# Tuning a nanobody against a bacterial PAC domain-containing protein

The target is a bacterial PAC domain-containing protein: MKEKLLERFIPLVDFFAAIAGPHCEVVLHDVTNVESSIIAIRNGHISGRKVGGPLTDLGLKFLKEKLYQTQDAMVNYPARTKDGKPLRSSTFFIKDDHGELVGMLCVNVDLSTALQARKFIDDFIMNIDTDKKAQKTNLKDEFLEITNPSLEDLMSSLIEETIKQFNVPPERLSQEEKIEIVQKLNDKGFFLLKGAVTEVAKYLKTSESTIYRYLNNYKRRDEK

The starting nanobody, numbered sequentially rather than by an antibody scheme: EVQLLESGGGEVQPGGSLRLSCAASGSDFSLYAMSWYRQAPGKQREWVSTIAKNGLTNYAESVKGRFTISRDNAKNTLYLQMSSLRAEDTAVYYCARPYHPGINFFDGYFYWGQGTLVTVKP

Folding the sequences together gives this model.
């Protein structure tokens, strides 16, 4: 059993949180249980997460796409909390001796206070000419990850974000659109979650058997 | 000093093939994962494929089964074999090497090449 591998990282959660301070959330995930993956956390008040919370949308994508196979870490990507706090986030992939992912050690820096301080400085010193020629690109609208504190929030966020792309209520979605939604959710790793089929069937107002057909009906399912 | 130079781009018909190359300078090529990225007009640069130092590969879903990444450590060269090309594959393709072995920086702490244009005619 490799549970002892992750146990070695638990003290690192405390260590990194101690040196980085209260604006830095540190999380250890056990990816063998994606619905309740958080086994250690410090400064979880930043995202509202606790031990027993689920993996994130990006974490599911890492598992689905196996991005850990070609890298040990992804650092400094944009993330946010459920309530909109901007984060600078990093994930270290914990792999066993066979290269299989067993855990993720995540560090999430809360940028809220830093951005407020920058705005204050900008308004105080640099607010002489605010025309559009001095405007830097505003890239804060794209986040790679949302740190949802509950499984219900994770599932609803993934489904609603995917359905929103079609700009119609779920009861007016065509069969082709429902198939596309199910495929997009599959690409995001949604169906790694227990209960995923049941939940998406509710949102799309259809049966679980229909969802299984959509998953197996890869537009054409033919192997030729 | 790390320098990356892509070549092999050009115009091709739908369904056609191209092979991109990236010549890397420097003594440490074999220690690094190497990646291809692409940027279509008006879009953000997107990841295409990565090959680890141990040869394991990974691909964006949009190119799986059509693109093959490879490397020749003796020649310090990275390759991308593209087949079954589609109009949406039209982009400038960039070779990328991270600053640190094993660490992927999201915000472009990569060494980048100048890019090579691939155009798939409709």
């Amino acid at each position: 059993m490799k549970e002892k591998l992750l146990e070695r990282f638990i003290p690192l959660v405390d260590f990194f949180a101690a040196i980085a301070g209260p604006h830095c959330e540190v999380v250890l995930h056990d990816v063998t249980n994606v619905e309740s993956s958080i086994i250690a956390i410090r400064n979880g008040h930043i995202s509202g997460r606790k031990v027993g919370g689920p993996l994130t949308d990006l974490g599911l994508k890492f598992l689905k796409e196996k991005l850990y196979q070609t890298q040990d870490a992804m650092v400094n990507y944009p993330a946010r909390t459920k309530d909109g706090k901007p984060l600078r986030s990093s994930t270290f992939f914990i792999k066993d001796d066979h290269g299989e992912l067993v855990g993720m050690l995540c560090v999430n820096v809360d940028l809220s206070t830093a951005l407020q301080a920058r705005k204050f400085i900008d308004d105080f010193i640099m607010n002489i000419d605010t025309d559009k020629k001095a405007q830097k690109t505003n890239l804060k609208d794209e986040f790679l990850e949302i740190t949802n504190p509950s499984l219900e929030d994770l599932m609803s966020s993934l489904i609603e974000e995917t359905i929103k792309q079609f700009n119609v209520p779920p009861e007016r979605l065509s069969q082709e659109e429902k198939i596309e939604i199910v495929q997009k959710l599959n690409d995001k790793g949604f169906f790694l979650l227990k209960g995923a089929v049941t939940e998406v069937a509710k949102y799309l107002k259809t049966s679980e058997s229909t969802i299984y057909r959509y998953l197996n009906n890869y537009k054409r399912r033919d192997e030729k | 000093e790390v320098q990356l130079l892509e070549s092999g781009g050009g115009e091709v018909q739908p369904g056609g093939s191209l092979r991109l190359s990236c010549a890397a300078s420097g003594s440490d090529f074999s220690l690094y994962a190497m990646s291809w990225y692409r940027q279509a007009p008006g879009k953000q640069r997107e990841w295409v494929s990565t090959i680890a130092k141990n040869g394991l590969t990974n691909y964006a879903e949009s190119v799986k089964g059509r693109f093959t990444i490879s490397r020749d450590n003796a020649k310090n060269t990275l390759y991308l074999q593209m087949s079954s090309l589609r109009a949406e594959d039209t982009a400038v393709y960039y070779c990328a090497r991270p600053y640190h072995p094993g660490i992927n920086f999201f915000d472009g702490y990569f060494y980048w090449g100048q890019g090579t244009l691939v155009t798939v005619k409709p």

All structures here are computed rather than measured, so read every effect on binding as a prediction.

## Round 1: A52G/F106L

The starting design is the first reference. Its A52, in CDR2, rests against target T70. In CDR3, F106 lies against target Y77, P78 and L144 and hydrogen-bonds to V75, backbone to backbone.

The variant is predicted to bind far worse, and the reference stays. It cannot be placed reliably on the target. Leucine may cover the Y77 patch less well than a ring does, but this round cannot separate the two mutations.

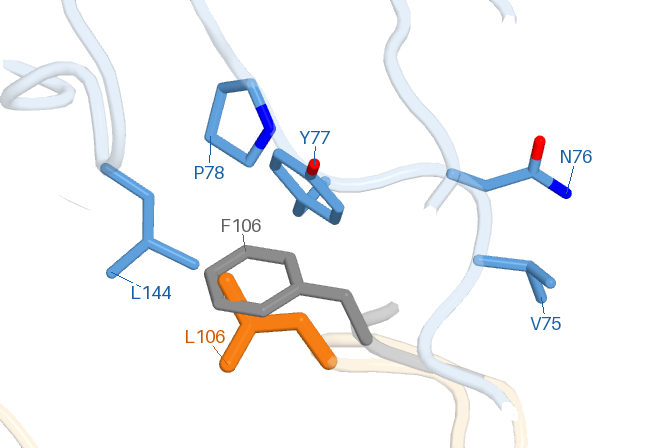
F106L near target V75, Y77, P78 and L144, with the old side chain in gray, the new one in orange and target residues in blue. Only one of the repeated predictions is pictured each time, with dashes for its possible hydrogen bonds; the text counts only contacts that most of the models share.

## Round 2: Y99F/N104V

Binder Y99 has no lasting contact with the target. N104 touches and hydrogen-bonds to target Q71, while its backbone pairs with those of A73 and V75.

The calculation strongly disfavors the pair and yields no trustworthy binding geometry. Valine's side chain cannot hydrogen-bond to Q71, a plausible cost, although removing the Y99 hydroxyl could also matter.

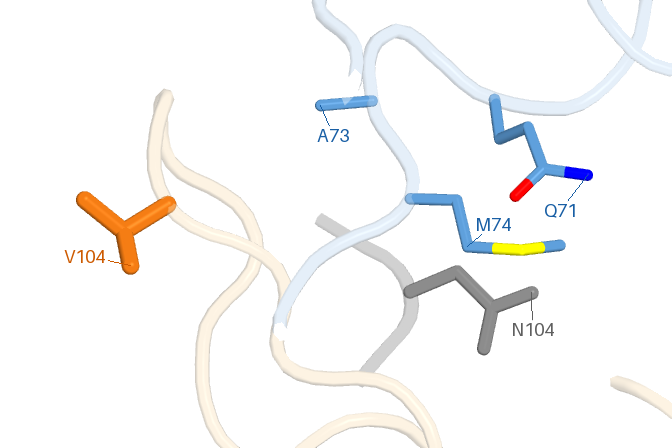
N104V laid onto the reference pose, beside target Q71, A73 and M74.

## Round 3: N104D/F106L

Both binder residues pair with the target strand through their backbones. The side chain of N104 meets target Q71, and that of F106 meets Y77, P78 and L144.

This combination is expected to hurt badly, and its contacts are uncertain. Aspartate keeps asparagine's shape but trades a hydrogen-bond donor for a negative charge. That may suit the site poorly, or the missing ring at 106 may account for the loss.

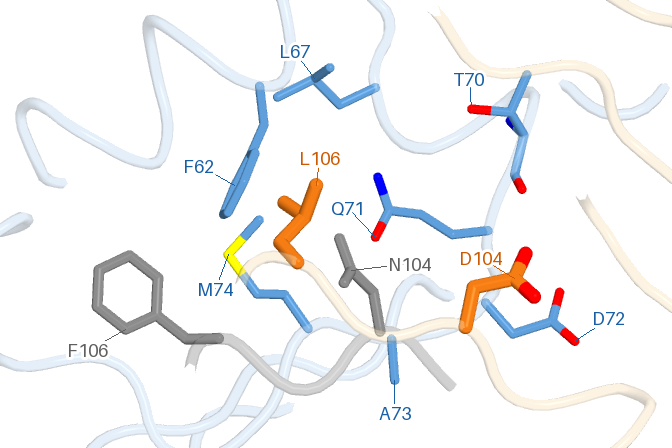
N104D/F106L laid onto the reference pose, with target residues including L67, Q71, A73 and M74.

## Round 4: I103W/F105L

Binder I103 and F105, both in CDR3, lean on target V75.

The variant is predicted to bind much worse, with no dependable model of the complex. Both replacements are hydrophobic, so shape is the likelier problem: tryptophan may crowd the site, or leucine may cover too little of it.

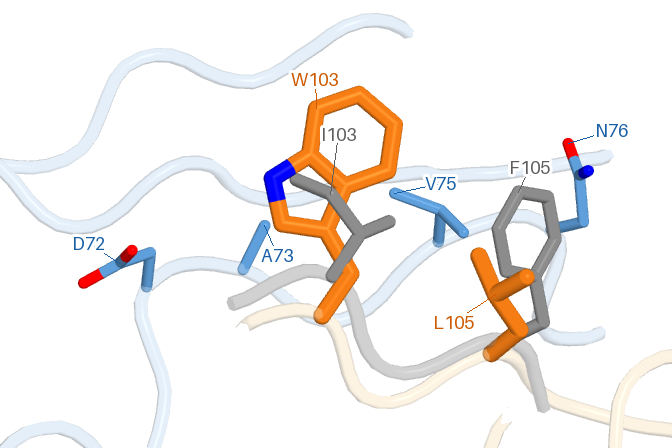
I103W/F105L beside target D72, A73, V75 and N76.

## Round 5: L56S/F105R

In the binder's CDR2, L56 only grazes target Q69 and T70, while F105 sits against target V75.

Together the mutations are predicted to be very harmful. The new contacts cannot be read with confidence, but charged arginine seems a poor partner for a nonpolar valine. Serine's share of the loss is unknown.

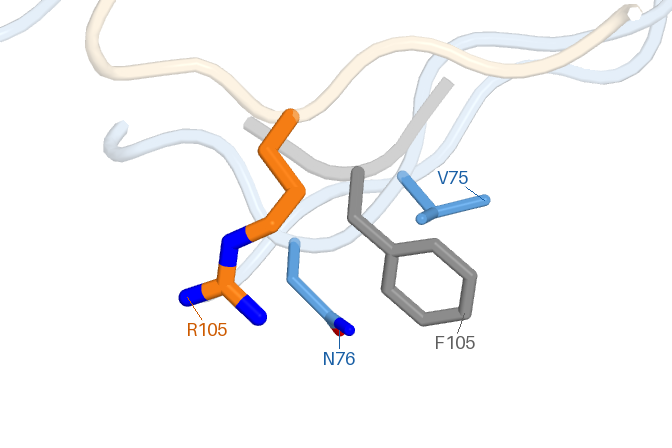
F105R next to target V75 and N76.

## Round 6: G102L/F105Y

Binder G102 forms main-chain hydrogen bonds with target D72 and A73, and F105 contacts target V75.

The pair is expected to hurt, and the modelled placement is unreliable. Glycine allows backbone angles and close approaches that other residues resist, so leucine may disturb the pairing. The added hydroxyl at 105 could also contribute.

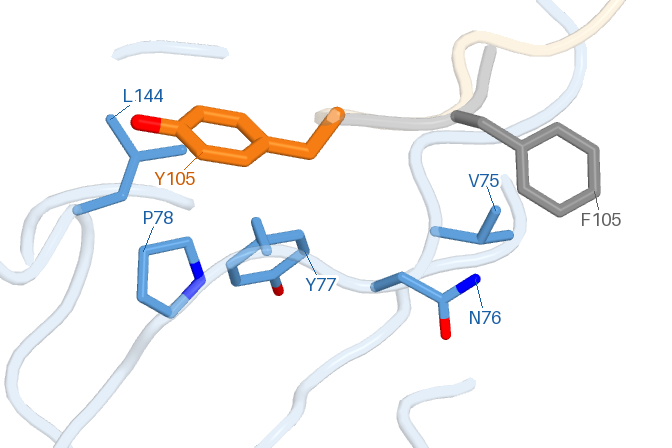
F105Y with target V75, N76, Y77, P78 and L144.

## Round 7: A33G/I103R

Binder A33, in CDR1, brushes target T70, and I103 presses against target V75.

This variant is heavily disfavored by the calculation, so the starting design remains the reference. No convincing complex emerges. Arginine may bring charge to a spot that prefers hydrocarbon, or glycine may loosen CDR1.

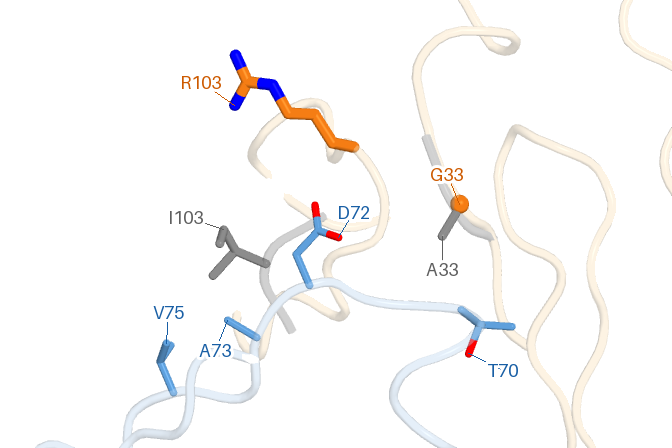
A33G/I103R laid onto the reference pose, near target T70, D72, A73 and V75.

## Round 8: A52G

The methyl group of binder A52 rests on target T70, and glycine removes it.

A52G is predicted to be helpful and is carried forward in the new reference. G52 makes only glancing contact with T70, so added contact does not explain the gain; perhaps CDR2 settles more comfortably. The result also points to F106L as the likely liability in round 1.

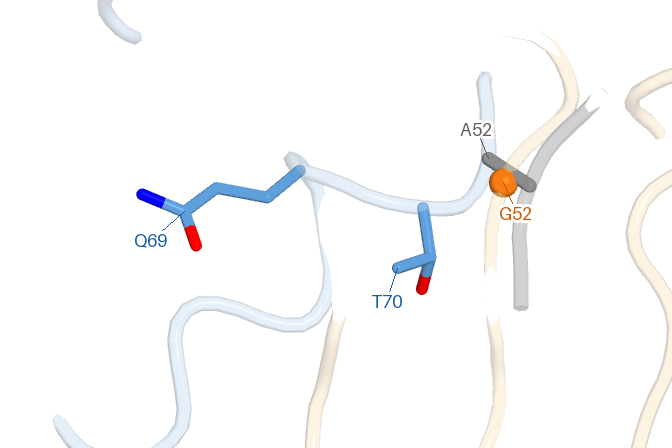
A52G beside target Q69 and T70.

## Round 9: F106I

The ring of binder F106 spans target Y77, P78 and L144, and its backbone bonds to that of V75.

With isoleucine, the nanobody is predicted to bind far worse than the A52G reference, and its position on the target becomes uncertain. This single mutation suggests that hydrophobicity alone is insufficient here. A broad, flat ring probably fits the patch better than a branched chain.

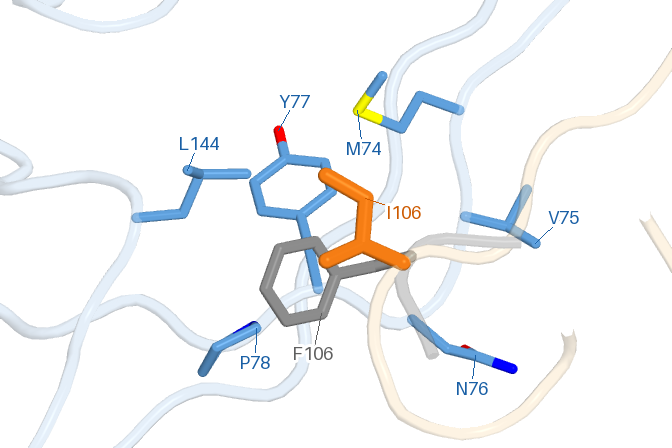
F106I among target M74, V75, Y77, P78 and L144.

## Round 10: L56R/F105I

In the current reference, binder L56 lies against target Q69, and F105 against target V75.

The calculation strongly disfavors these mutations and leaves their contacts unresolved. Isoleucine, like leucine, may be a poor substitute for the ring at 105, but arginine at 56 could equally be responsible.

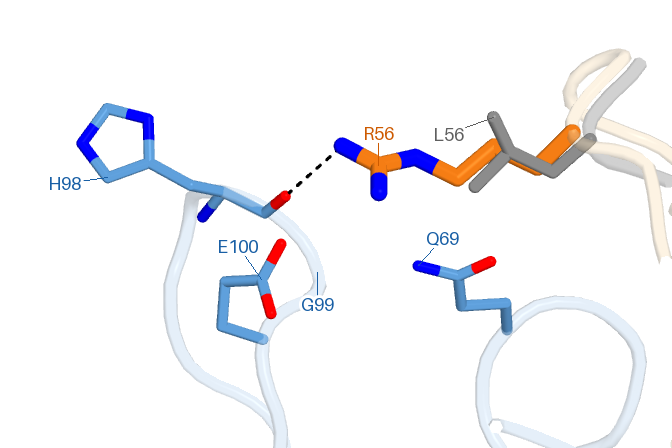
L56R with target Q69, H98, G99 and E100.

## Round 11: G102A

Binder G102 pairs with the backbone of target D72 and A73. Alanine adds just a methyl group.

The mutation is expected to hurt severely, and no reliable bound arrangement is found. With nothing else changed, the likely explanation is that this pairing depends on glycine's small size or backbone freedom.

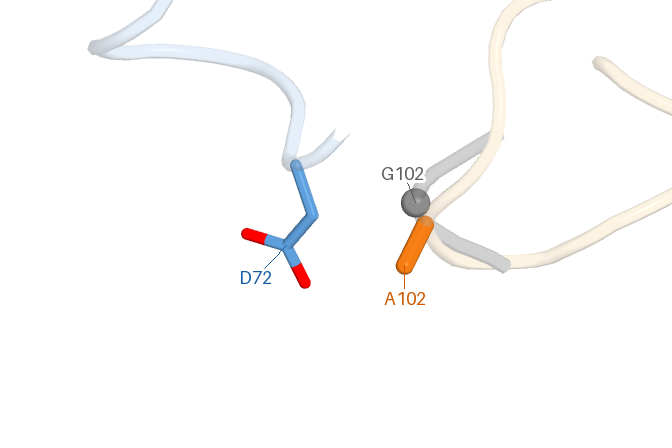
G102A next to target D72.

## Round 12: H100Y/Y109K

Neither H100 nor Y109, both in the binder's CDR3, touches the target consistently.

The variant is predicted to bind better and becomes the reference, adding both mutations to A52G. Y100 and K109 also lack steady target contacts, so the interface does not explain the result. An effect on loop shape or overall charge is possible, and neither mutation can take the credit alone.

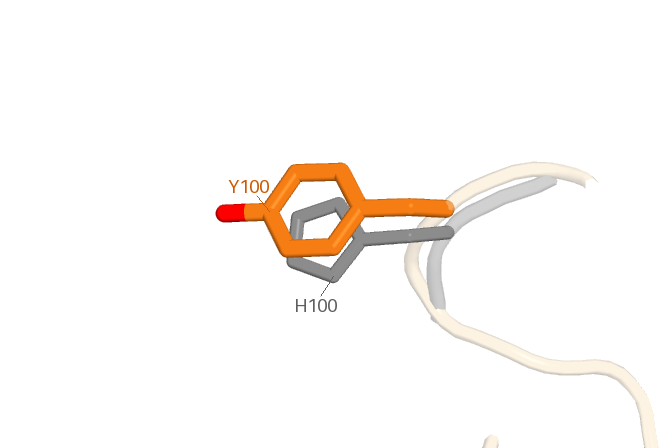
H100Y, with no target residue close enough to be drawn.

## Round 13: T50I/G102V

Binder T50, in CDR2, contacts target T70, while G102 makes its backbone bonds to target D72 and A73.

The pair is predicted to be very harmful and is dropped. I50 still meets T70, but the nanobody shifts, and V102 lies against target A73 and V75 without glycine's hydrogen bonds. Binder I103 moves from target V75 to L67 and Q71, binder N104 loses its hold on Q71, and binder K53 gains a salt bridge to target D72. The new contacts apparently cannot make up for the disrupted strand pairing.

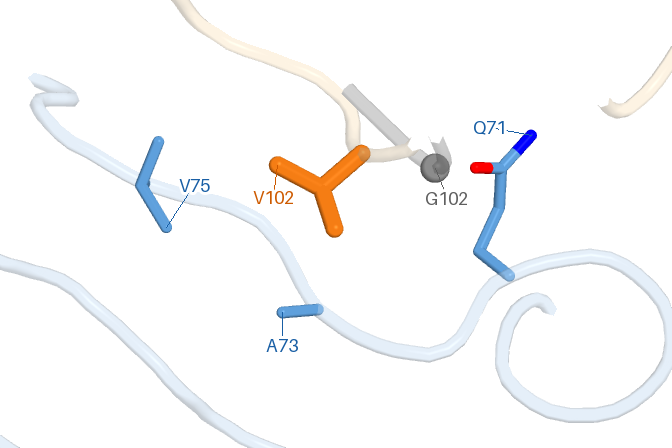
G102V near target Q71, A73 and V75, with the old binder laid onto the new pose.

## Round 14: N104Y/F106T

Binder N104 hydrogen-bonds to target Q71. In this reference, F106 touches target M74 as well as Y77, P78 and L144.

These mutations are disfavored by the calculation and are not kept. Both positions retain their backbone pairing. Y104 rests on target Q71 and M74 but loses the hydrogen bond to Q71. T106 keeps M74 and Y77 and adds hydrogen bonds to the target backbone from V75 to Y77, yet no longer reaches P78 or L144. The lost side-chain interactions probably outweigh the new ones.

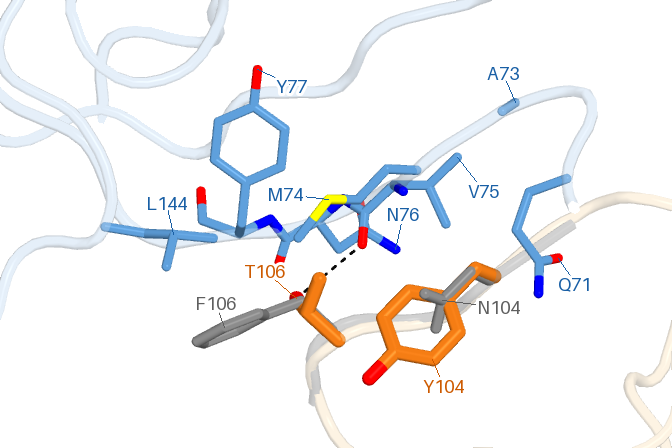
N104Y/F106T with target residues including Q71, M74, V75, Y77 and L144.

## Round 15: A33L/I103M

Binder A33 is just within reach of target T70, and I103 sits on target V75.

The calculation favors this pair, and both mutations join the reference. L33 reaches target Q71, while M103 covers A73 as well as V75. Elsewhere, binder N54 gains a hydrogen bond to the target Q69 backbone, and binder D107 touches and hydrogen-bonds to target N76. Binder N58 loses its bond to the target E65 backbone. The longer nonpolar side chains plausibly fill spare room, though their separate contributions are unknown.

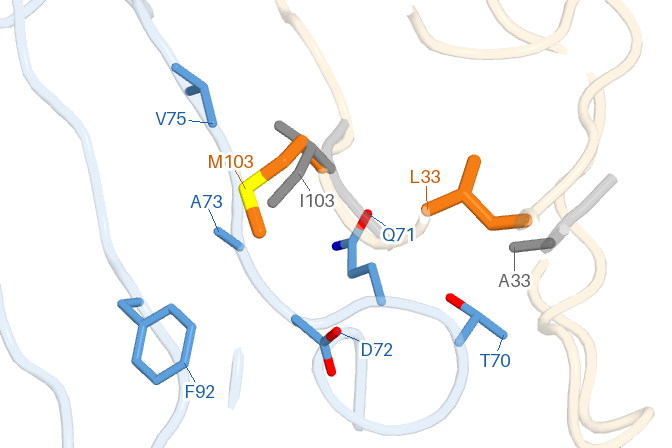
A33L/I103M among target T70, Q71, A73, V75 and F92.

## Round 16: F106Y

Binder F106 lies across target Y77, P78 and L144. Tyrosine adds a hydroxyl to its ring.

The mutation is predicted to be harmless but brings no clear gain, so the reference keeps phenylalanine. Y106 makes the same contacts, including the backbone bond to target V75. This supports the idea that the aromatic ring is what the patch needs.

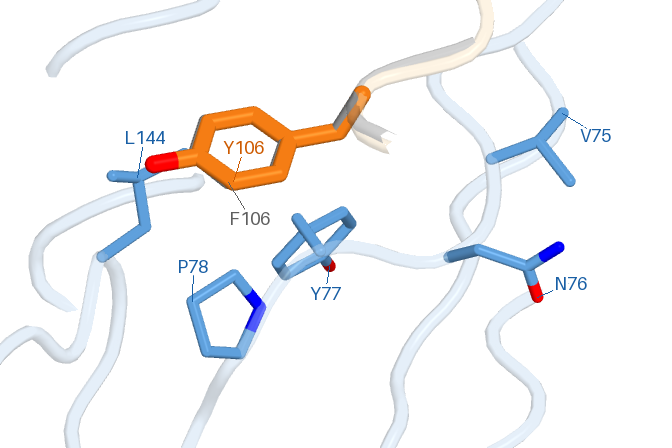
F106Y beside target V75, N76, Y77, P78 and L144.

## Round 17: N58Y

Binder N58, in CDR2, now nestles against target L67 and T70 and hydrogen-bonds to T70.

With tyrosine, the design is predicted to bind worse, and the reference stands. Y58 touches target E65 and L67 but gives up T70. A compact polar side chain seems to suit this helical stretch better than a large ring.

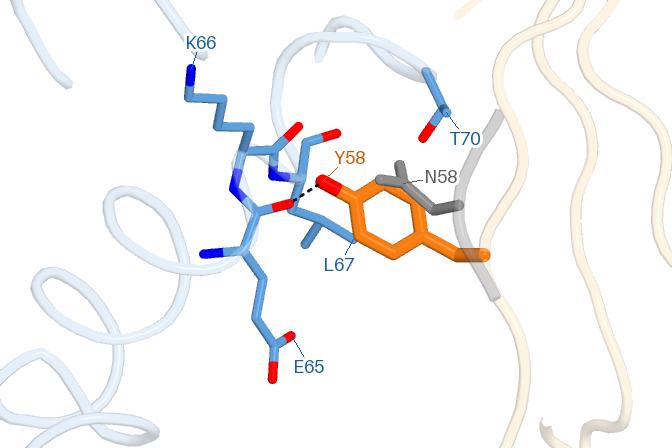
N58Y near target E65, K66, L67 and T70.

## The best design and what the target wants

The top-ranked variant is the round 15 reference, A33L/A52G/H100Y/I103M/Y109K, which is predicted to bind far better than the start and has a confidently modelled interface.

Its sequence: EVQLLESGGGEVQPGGSLRLSCAASGSDFSLYLMSWYRQAPGKQREWVSTIGKNGLTNYAESVKGRFTISRDNAKNTLYLQMSSLRAEDTAVYYCARPYYPGMNFFDGKFYWGQGTLVTVKP

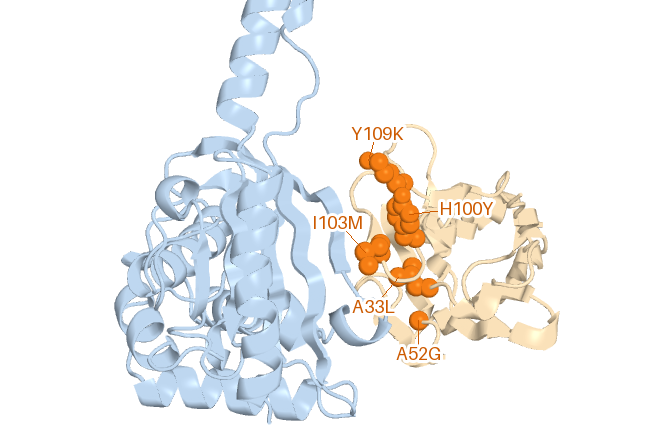
The whole final complex, with the target in pale blue, the binder in pale orange and side chains that differ from the start as orange spheres.

The predictions favor a CDR3 that pairs its backbone with target D72, A73 and V75 through binder positions 102, 104 and 106. The clearest preferences are glycine at 102 and phenylalanine or tyrosine at 106, whose ring covers target Y77, P78 and L144. Paired mutations suggest, less firmly, a flexible nonpolar methionine at 103, asparagine at 104 to bond with target Q71, and phenylalanine at 105 against target V75.

Around this core, the calculation favors glycine at binder position 52 and asparagine at 58, both beside target T70. Leucine at 33, against target Q71, is favored together with M103. Binder N54 and L56 engage target Q69, and binder D107 engages target N76. H100Y/Y109K is expected to help without steady target contact.

The predictions argue against adding a side chain at 102, removing the ring at 106, or placing tyrosine at 58. More tentatively, they disfavor charge at 103 to 105, tryptophan at 103, and extra contacts gained at the expense of backbone pairing.